Client: What stands out about this site on the Hpt domain-containing protein from the Terrabacteria group?

Consultant: A methionine near the target's C-terminus, which offers a greasy side chain on a helix rich in lysines and glutamines. The structures and outcomes here are all computed, with nothing measured in a lab.

Client: The target is: MIVLDELKVVDVSFALDLIGGNDQIYHKVVAVFLENQSHLIEEIEKKLEEDMDEVRILVHTCKGISKNLGSVQLYEVSRLFEDAIIKRNHDLISRYFKQFSSIFSQVLKELKIIQMQNN

The starting nanobody, numbered sequentially along its chain, is: DVQLVESGGGLVHPGGSLRLSCAASGRGFSTLDFGWFRQAPGKDREFVAAISGSDGSTYYADSVQGRFTISRDNDKNSVYLQMNSLKPEDTAVYYCAALEIHRGPDENKVKSYWGRGTQVTVSS

Predicted complex (target, then binder):
């Protein structure tokens, strides 16, 4: 049961519509994301100077999960960030990594709150 | 396992202040995420505030932003909710919750823990 009146970057209703309205499946999707992706920003930071192809893979994976979490905003910034990486555009990579980091951190906060409510 | 015990609730007049405490026992206090939730009679439980274990960042429901402050004390294994400018609509049972995110060799674990709650009543 989700009690936040206004989440800023996670739309639980949108996610539930995608998966047929099953709260338990949604909480499992959130749990898997928290288990696997909680340290993504730190991992990207380490690899930005060393292995841009690995960064692209990390961002692509996040993009693929984002709509199922209920975050169209995370999806769009992930798409823009991945496109910048593919093009090796240094200015866009820097700009979108900053935006990606901000949105990702907010998504993590909101998902942790959602998951605390799951008994 | 993690056990949570809330205290500090009571009766207070509108405009007053209370400080709630949540004593945590068990392992991993400094890595847990904590939150406060509240439930008024006949209403759904709602989020109040959260504090991250990883970087100490905080998040507040719009209805309490600027009036409530969540904090943690790793030496005392405690989480606090300072509630200022209290209003009658803040009347509820307040619950402390924790979230554990653990990655094991063959299995991952995300588990929540809840206290029993402490009553806050804001009334003339």
């Amino acid at each position: 049961m989700i009690v936040l009146d206004e989440l800023k970057v996670v739309d639980v209703s949108f996610a539930l519509d995608l998966i047929g309205g099953n709260d338990q499946i949604y909480h499992k999707v959130v749990a898997v994301f928290l288990e696997n992706q909680s340290h993504l920003i730190e991992e990207i930071e380490k690899k930005l100077e060393e292995d841009m192809d690995e960064v692209r893979i990390l961002v692509h994976t996040c993009k693929g999960i984002s709509k199922n979490l209920g975050s169209v905003q995370l999806y769009e910034v992930s798409r823009l960030f991945e496109d910048a990486i593919i093009k090796r555009n240094h200015d866009l990579i820097s700009r979108y990594f900053k935006q990606f980091s901000s949105i990702f951190s907010q998504v993590l906060k909101e998902l942790k709150i959602i998951q605390m409510q799951n008994n | 396992d993690v056990q949570l015990v809330e205290s500090g609730g009571g009766l207070v007049h509108p405009g007053g202040s209370l400080r709630l405490s949540c004593a945590a026992s068990g392992r991993g206090f400094s890595t847990l995420d904590f939150g406060w939730f509240r439930q008024a009679p006949g209403k759904d439980r709602e989020f109040v505030a959260a504090i991250s274990g990883s970087d100490g960042s905080t998040y507040y429901a719009d209805s309490v932003q600027g009036r409530f402050t969540i904090s943690r004390d790793n030496d005392k294994n405690s989480v606090y909710l300072q509630m200022n400018s209290l209003k009658p609509e803040d009347t509820a049972v307040y619950y402390c919750a924790a979230l554990e995110i653990h990655r094991g060799p063959d299995e991952n674990k995300v588990k929540s823990y809840w206290g029993r709650g402490t009553q806050v009543t804001v009334s003339s």

With that as the template, what does Leu99 to Ile in the nanobody's CDR3 do?

Consultant: The prediction stays about level. Both side chains lie against the target's Lys112, Gln115 and that methionine, Met116. Nearby contacts shuffle, but either branched aliphatic shape seems to fit.

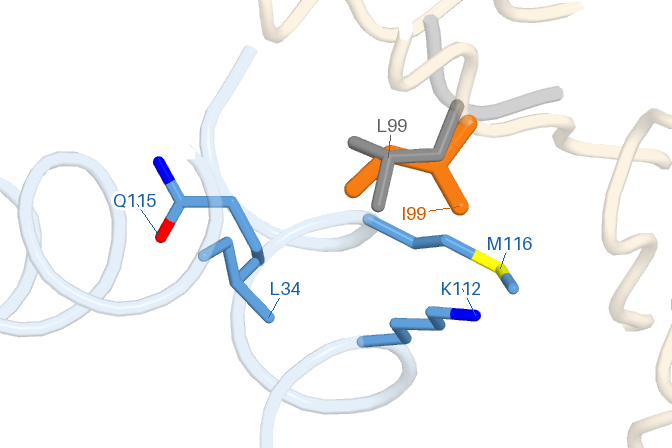
Leu99 to Ile beside target Lys112, Gln115 and Met116, with the old side chain gray, the new one orange and target residues blue. Throughout, dashed lines are the polar contacts of just the one model drawn; some don't hold up in repeat predictions, and the text doesn't count them.

Client: And Arg103 to His, also in CDR3?

Consultant: No real difference is predicted. Histidine keeps arginine's hydrogen bond to the backbone of target Glu35 and also leans on that residue, so the bond apparently needs no long, charged donor.

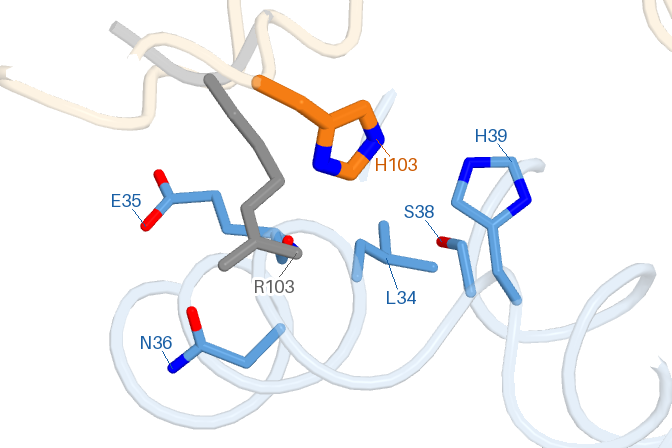
Arg103 to His near target Glu35, Asn36 and His39.

Client: What about Ser54 to Thr in CDR2?

Consultant: That is predicted to be neutral. Serine only grazes target Lys112, and threonine makes no lasting contact, so little is at stake.

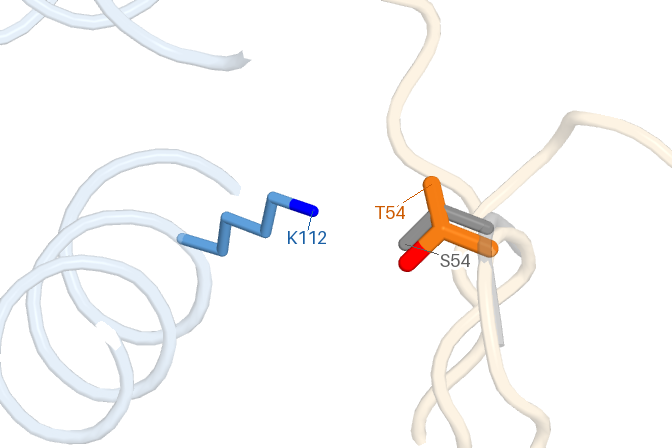
Ser54 to Thr near target Lys112.

Client: Suppose Leu99 goes to Phe?

Consultant: A large predicted loss follows, and the nanobody no longer docks convincingly. Leucine nestles against target Lys112, Gln115 and Met116. Since isoleucine is tolerated, the rigid ring is probably too bulky for that space.

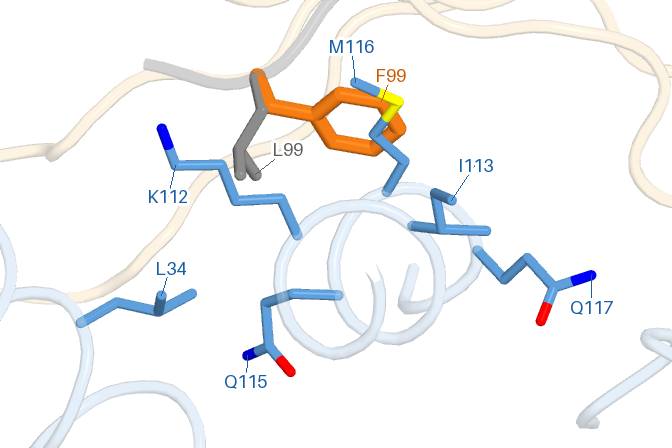
Leu99 to Phe, laid onto the template's pose, beside target Lys112, Gln115 and Met116.

Client: How does Tyr59 to Ile in CDR2 fare?

Consultant: About as well as the template in the prediction. Isoleucine takes over tyrosine's packing against target Ile113, suggesting that a nonpolar surface is enough here.

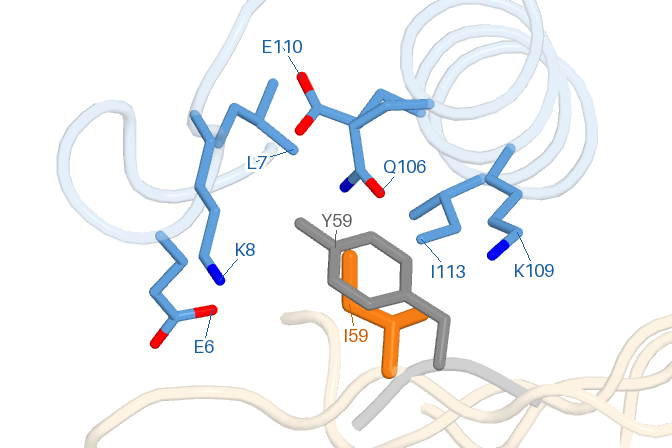
Tyr59 to Ile near target Glu6, Glu110 and Ile113.

Client: And Tyr59 to Lys?

Consultant: That brings a large predicted loss, with no reliable placement. A flexible, charged side chain likely covers target Ile113 poorly, and the target's nearby Lys8 and Lys109 may repel it.

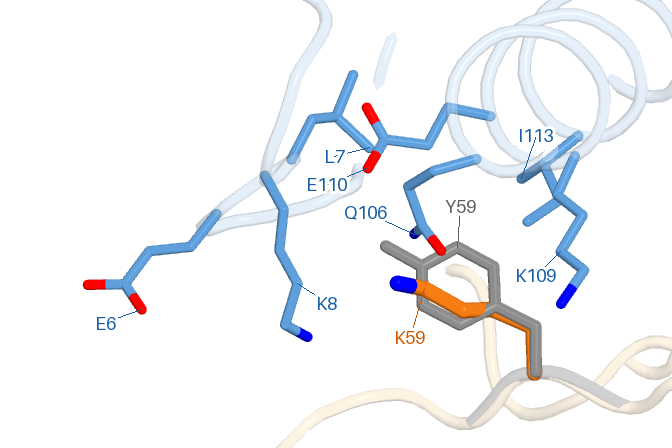
Tyr59 to Lys, laid onto the template's pose, near target Lys8, Lys109 and Ile113.

Client: What happens with Asn108 to Arg in CDR3?

Consultant: It gives a predicted gain. Arginine still rests on target Glu35 and adds a hydrogen bond to Asn36. Its reach and positive charge plausibly suit this polar, acidic spot. Elsewhere, the nanobody's Ile101, Val110 and Trp114 pick up packing on target Lys112, Leu34 and Met116, respectively. This variant becomes the template.

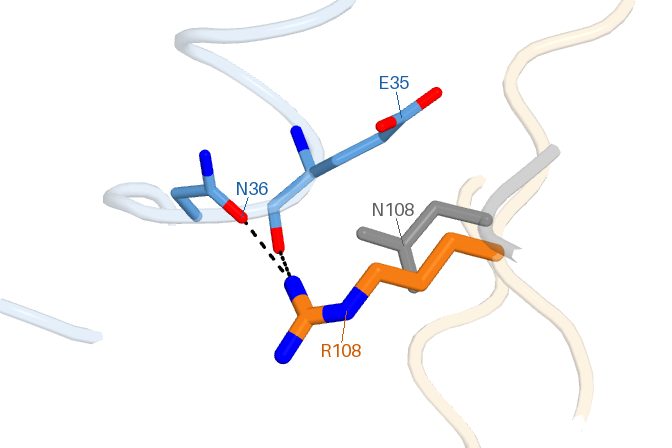
Asn108 to Arg beside target Glu35 and Asn36.

Client: What about Asp33 to Phe in CDR1, Ser57 to Trp in CDR2 and Val110 to Trp in CDR3 together?

Consultant: The predicted loss is large, leaving no dependable pose. In the template, Asp33 forms a salt bridge with target Lys112, Ser57 brushes Lys109, and Val110 fits against Ala31, Leu34, Glu35 and Gln115. Losing the charge pair or crowding the interface with rings could explain it, but no single change can be blamed.

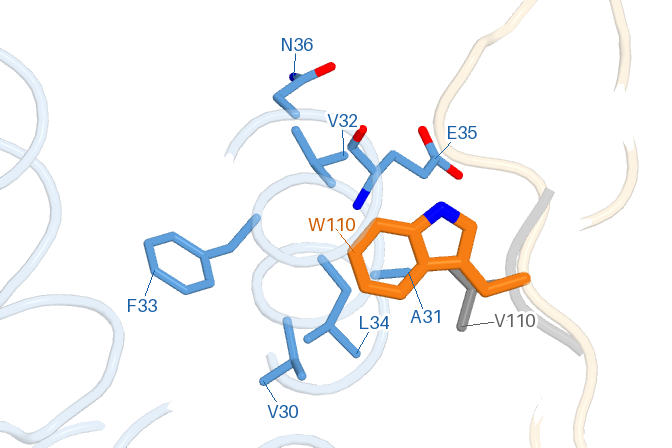
Val110 to Trp, laid onto the template's pose, near target Ala31, Leu34 and Glu35.

Client: And Asp33 to Asn alone?

Consultant: Here too the predicted loss is large, and the docking becomes uncertain. Asparagine has nearly aspartate's shape but lacks its charge, which points to the salt bridge with target Lys112 as an anchor.

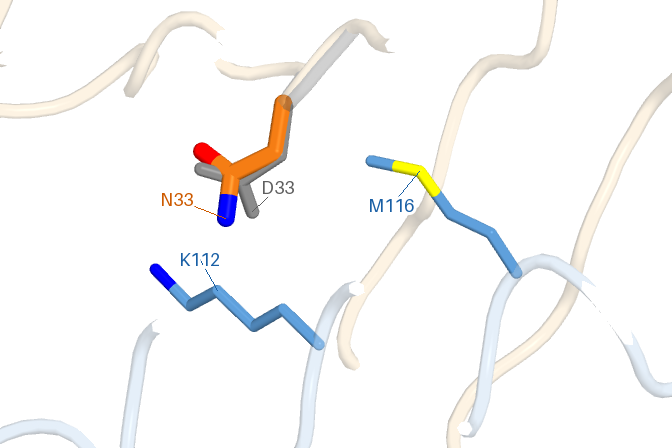
Asp33 to Asn, laid onto the template's pose, near target Lys112 and Met116.

Client: What does Phe34 to Ile in CDR1 do?

Consultant: It causes a large predicted loss, with no settled binding mode. Phenylalanine hardly meets target Met116, so the contacts don't explain this. The ring may support the nanobody's own fold.

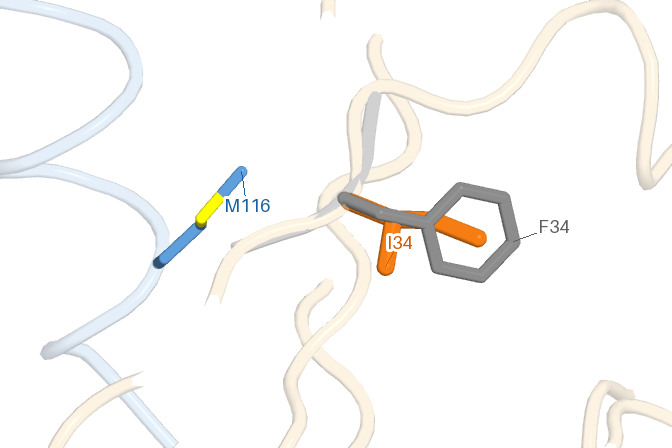
Phe34 to Ile, laid onto the template's pose, near target Met116.

Client: And His102 to Arg in CDR3?

Consultant: The prediction hardly moves. Histidine has no stable contact with the target, and arginine merely skims Glu35, probably too lightly for its charge to matter.

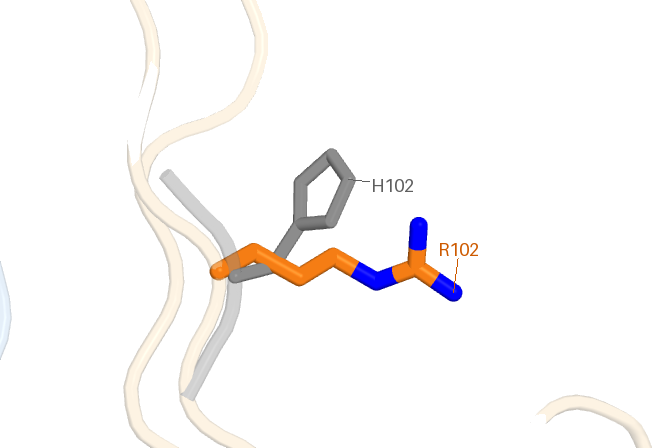
His102 to Arg, with no target residue close enough to be drawn.

Client: How about combining Gly35 to Arg in CDR1, Tyr59 to Ser, and Ala98 to Ser in CDR3?

Consultant: A large predicted loss results, without a credible pose. In this template, Tyr59 hydrogen-bonds to the backbone of target Glu6 and covers Glu110 and Ile113, a span that serine probably cannot match. Gly35 and Ala98 lie at the edge of target Met116, where arginine might not fit. These effects can't be separated.

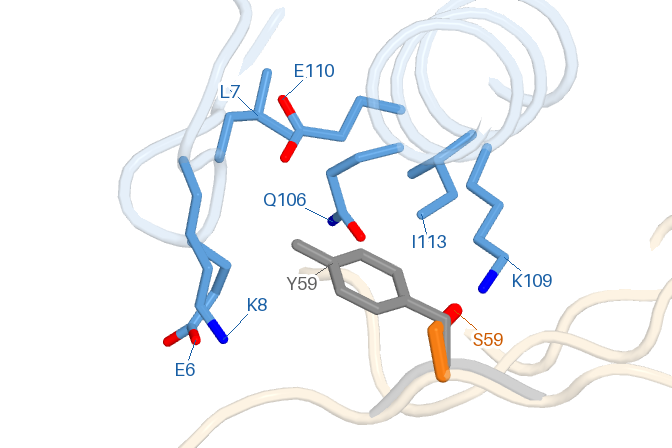
Tyr59 to Ser, laid onto the template's pose, near target Glu6, Glu110 and Ile113.

Client: What about Arg103 to Asn?

Consultant: It is predicted to make little difference. In the current template, arginine lies against target His39 and hydrogen-bonds to it. Asparagine instead rests on Glu35, bonding to its backbone and to Asn36. One set of polar contacts seems to replace another.

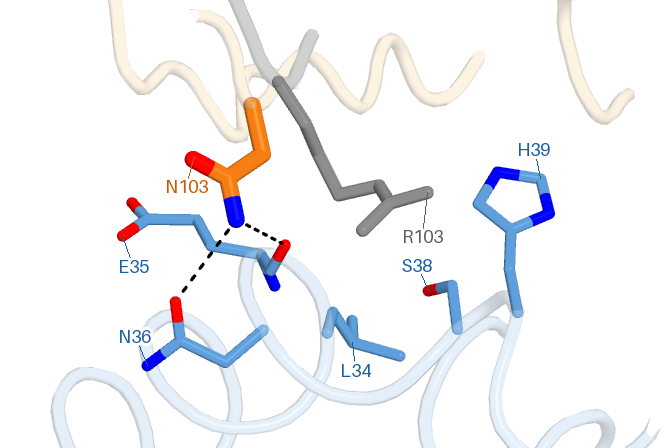
Arg103 to Asn near target Glu35, Asn36 and His39.

Client: And Ser112 to Asp in the nanobody's CDR3?

Consultant: That is a large predicted loss, and no trustworthy pose emerges. Serine sits against target Met116 and hydrogen-bonds to the backbone of Met116 and Asn118. Aspartate's side chain cannot donate a hydrogen bond, and its charge would likely be unwelcome beside backbone carbonyls.

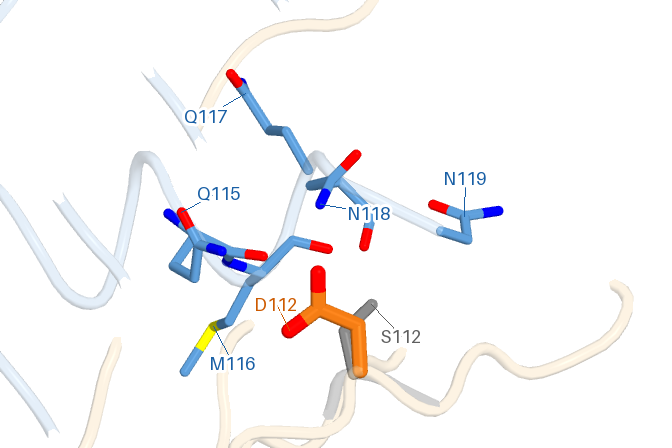
Ser112 to Asp, laid onto the template's pose, near target Met116 and Asn118.

Client: What if Ser57 to Arg, Tyr59 to Trp and Leu99 to Ile come together?

Consultant: They produce a large predicted loss. Arginine gives up serine's faint contact with target Lys109. Tryptophan keeps Ile113 but loses Glu110 and the bond to Glu6. Isoleucine holds Gln115 and Met116, yet it no longer packs against Lys112, and neither do the nanobody's Asp33 and Ile101. Leu99 to Ile is neutral in the starting design, which casts suspicion on the CDR2 changes without isolating either.

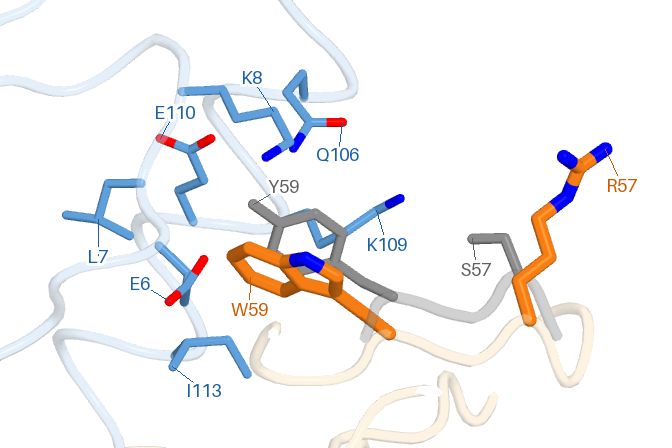
Tyr59 to Trp and Ser57 to Arg near target Glu6, Lys109, Glu110 and Ile113.

Client: And Val110 to Met?

Consultant: A loss is predicted. Methionine keeps valine's contacts with target Ala31, Leu34 and Gln115 but drops Glu35. The nanobody's Ile101 shifts from Lys112 to Glu35, and Trp114 loses packing on Met116 and Asn119. The longer side chain may be nudging CDR3 out of place.

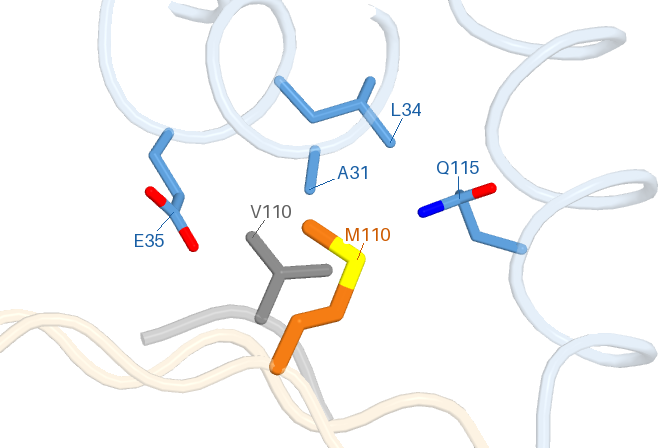
Val110 to Met beside target Ala31, Leu34, Glu35 and Gln115.

Client: What about His102 to Arg, Lys109 to Ser and Val110 to Thr, all in the nanobody's CDR3?

Consultant: Together they yield a predicted gain and become the template. Threonine, about valine's size, stays against target Ala31 and gives up packing on Leu34, Glu35 and Gln115. In exchange, it hydrogen-bonds to Glu35 through both backbone and side chain, while the nanobody's Ile101 adds packing there. Arg102 only skims Glu35, as does position 109 before and after. The new hydroxyl is a plausible cause, especially as His102 to Arg is neutral alone, but it is never separated from Lys109 to Ser.

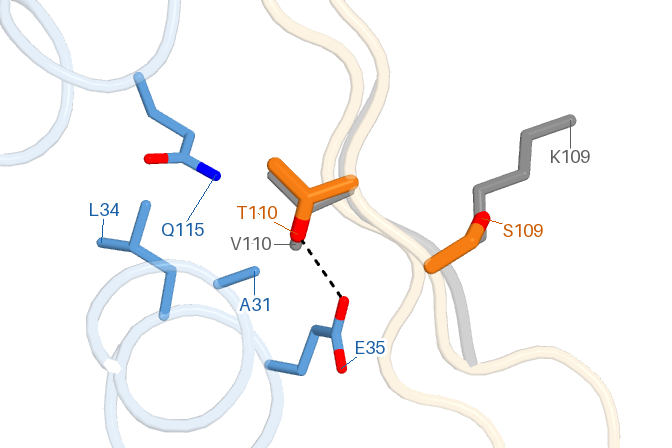
Val110 to Thr and Lys109 to Ser near target Ala31, Leu34, Glu35 and Gln115.

Client: Which design comes out best overall?

Consultant: That one, carrying His102 to Arg, Asn108 to Arg, Lys109 to Ser and Val110 to Thr. It shows a large predicted gain over the start, though confidence in its modelled interface is only moderate.

Its sequence is: DVQLVESGGGLVHPGGSLRLSCAASGRGFSTLDFGWFRQAPGKDREFVAAISGSDGSTYYADSVQGRFTISRDNDKNSVYLQMNSLKPEDTAVYYCAALEIRRGPDERSTKSYWGRGTQVTVSS

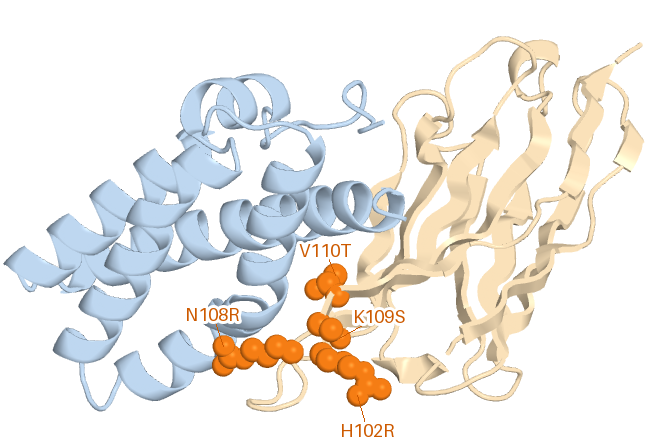
The whole final complex, with the target pale blue, the binder pale orange and side chains that differ from the start as orange spheres.

Client: So what does this target want from a binder?

Consultant: The predictions favor nonpolar cover for the target's Ile113 and Met116. That comes from the nanobody's framework Phe37 and Phe47, an aliphatic residue at 99, and tyrosine at 59, where isoleucine also serves in the starting design. They favor a negative charge at binder position 33 to pair with target Lys112, and a small hydrogen-bond donor at binder position 112 for the target's C-terminal backbone.

Around target Glu35 and Asn36, they favor polar partners: arginine at binder position 108 and a compact residue at 110, with threonine in the best combination. Binder positions 54, 102 and 103 tolerate the alternatives tried.

On the nanobody, the predictions argue against removing Asp33's charge, swapping Phe34 for isoleucine, or placing lysine at 59, phenylalanine at 99, methionine at 110 or aspartate at 112.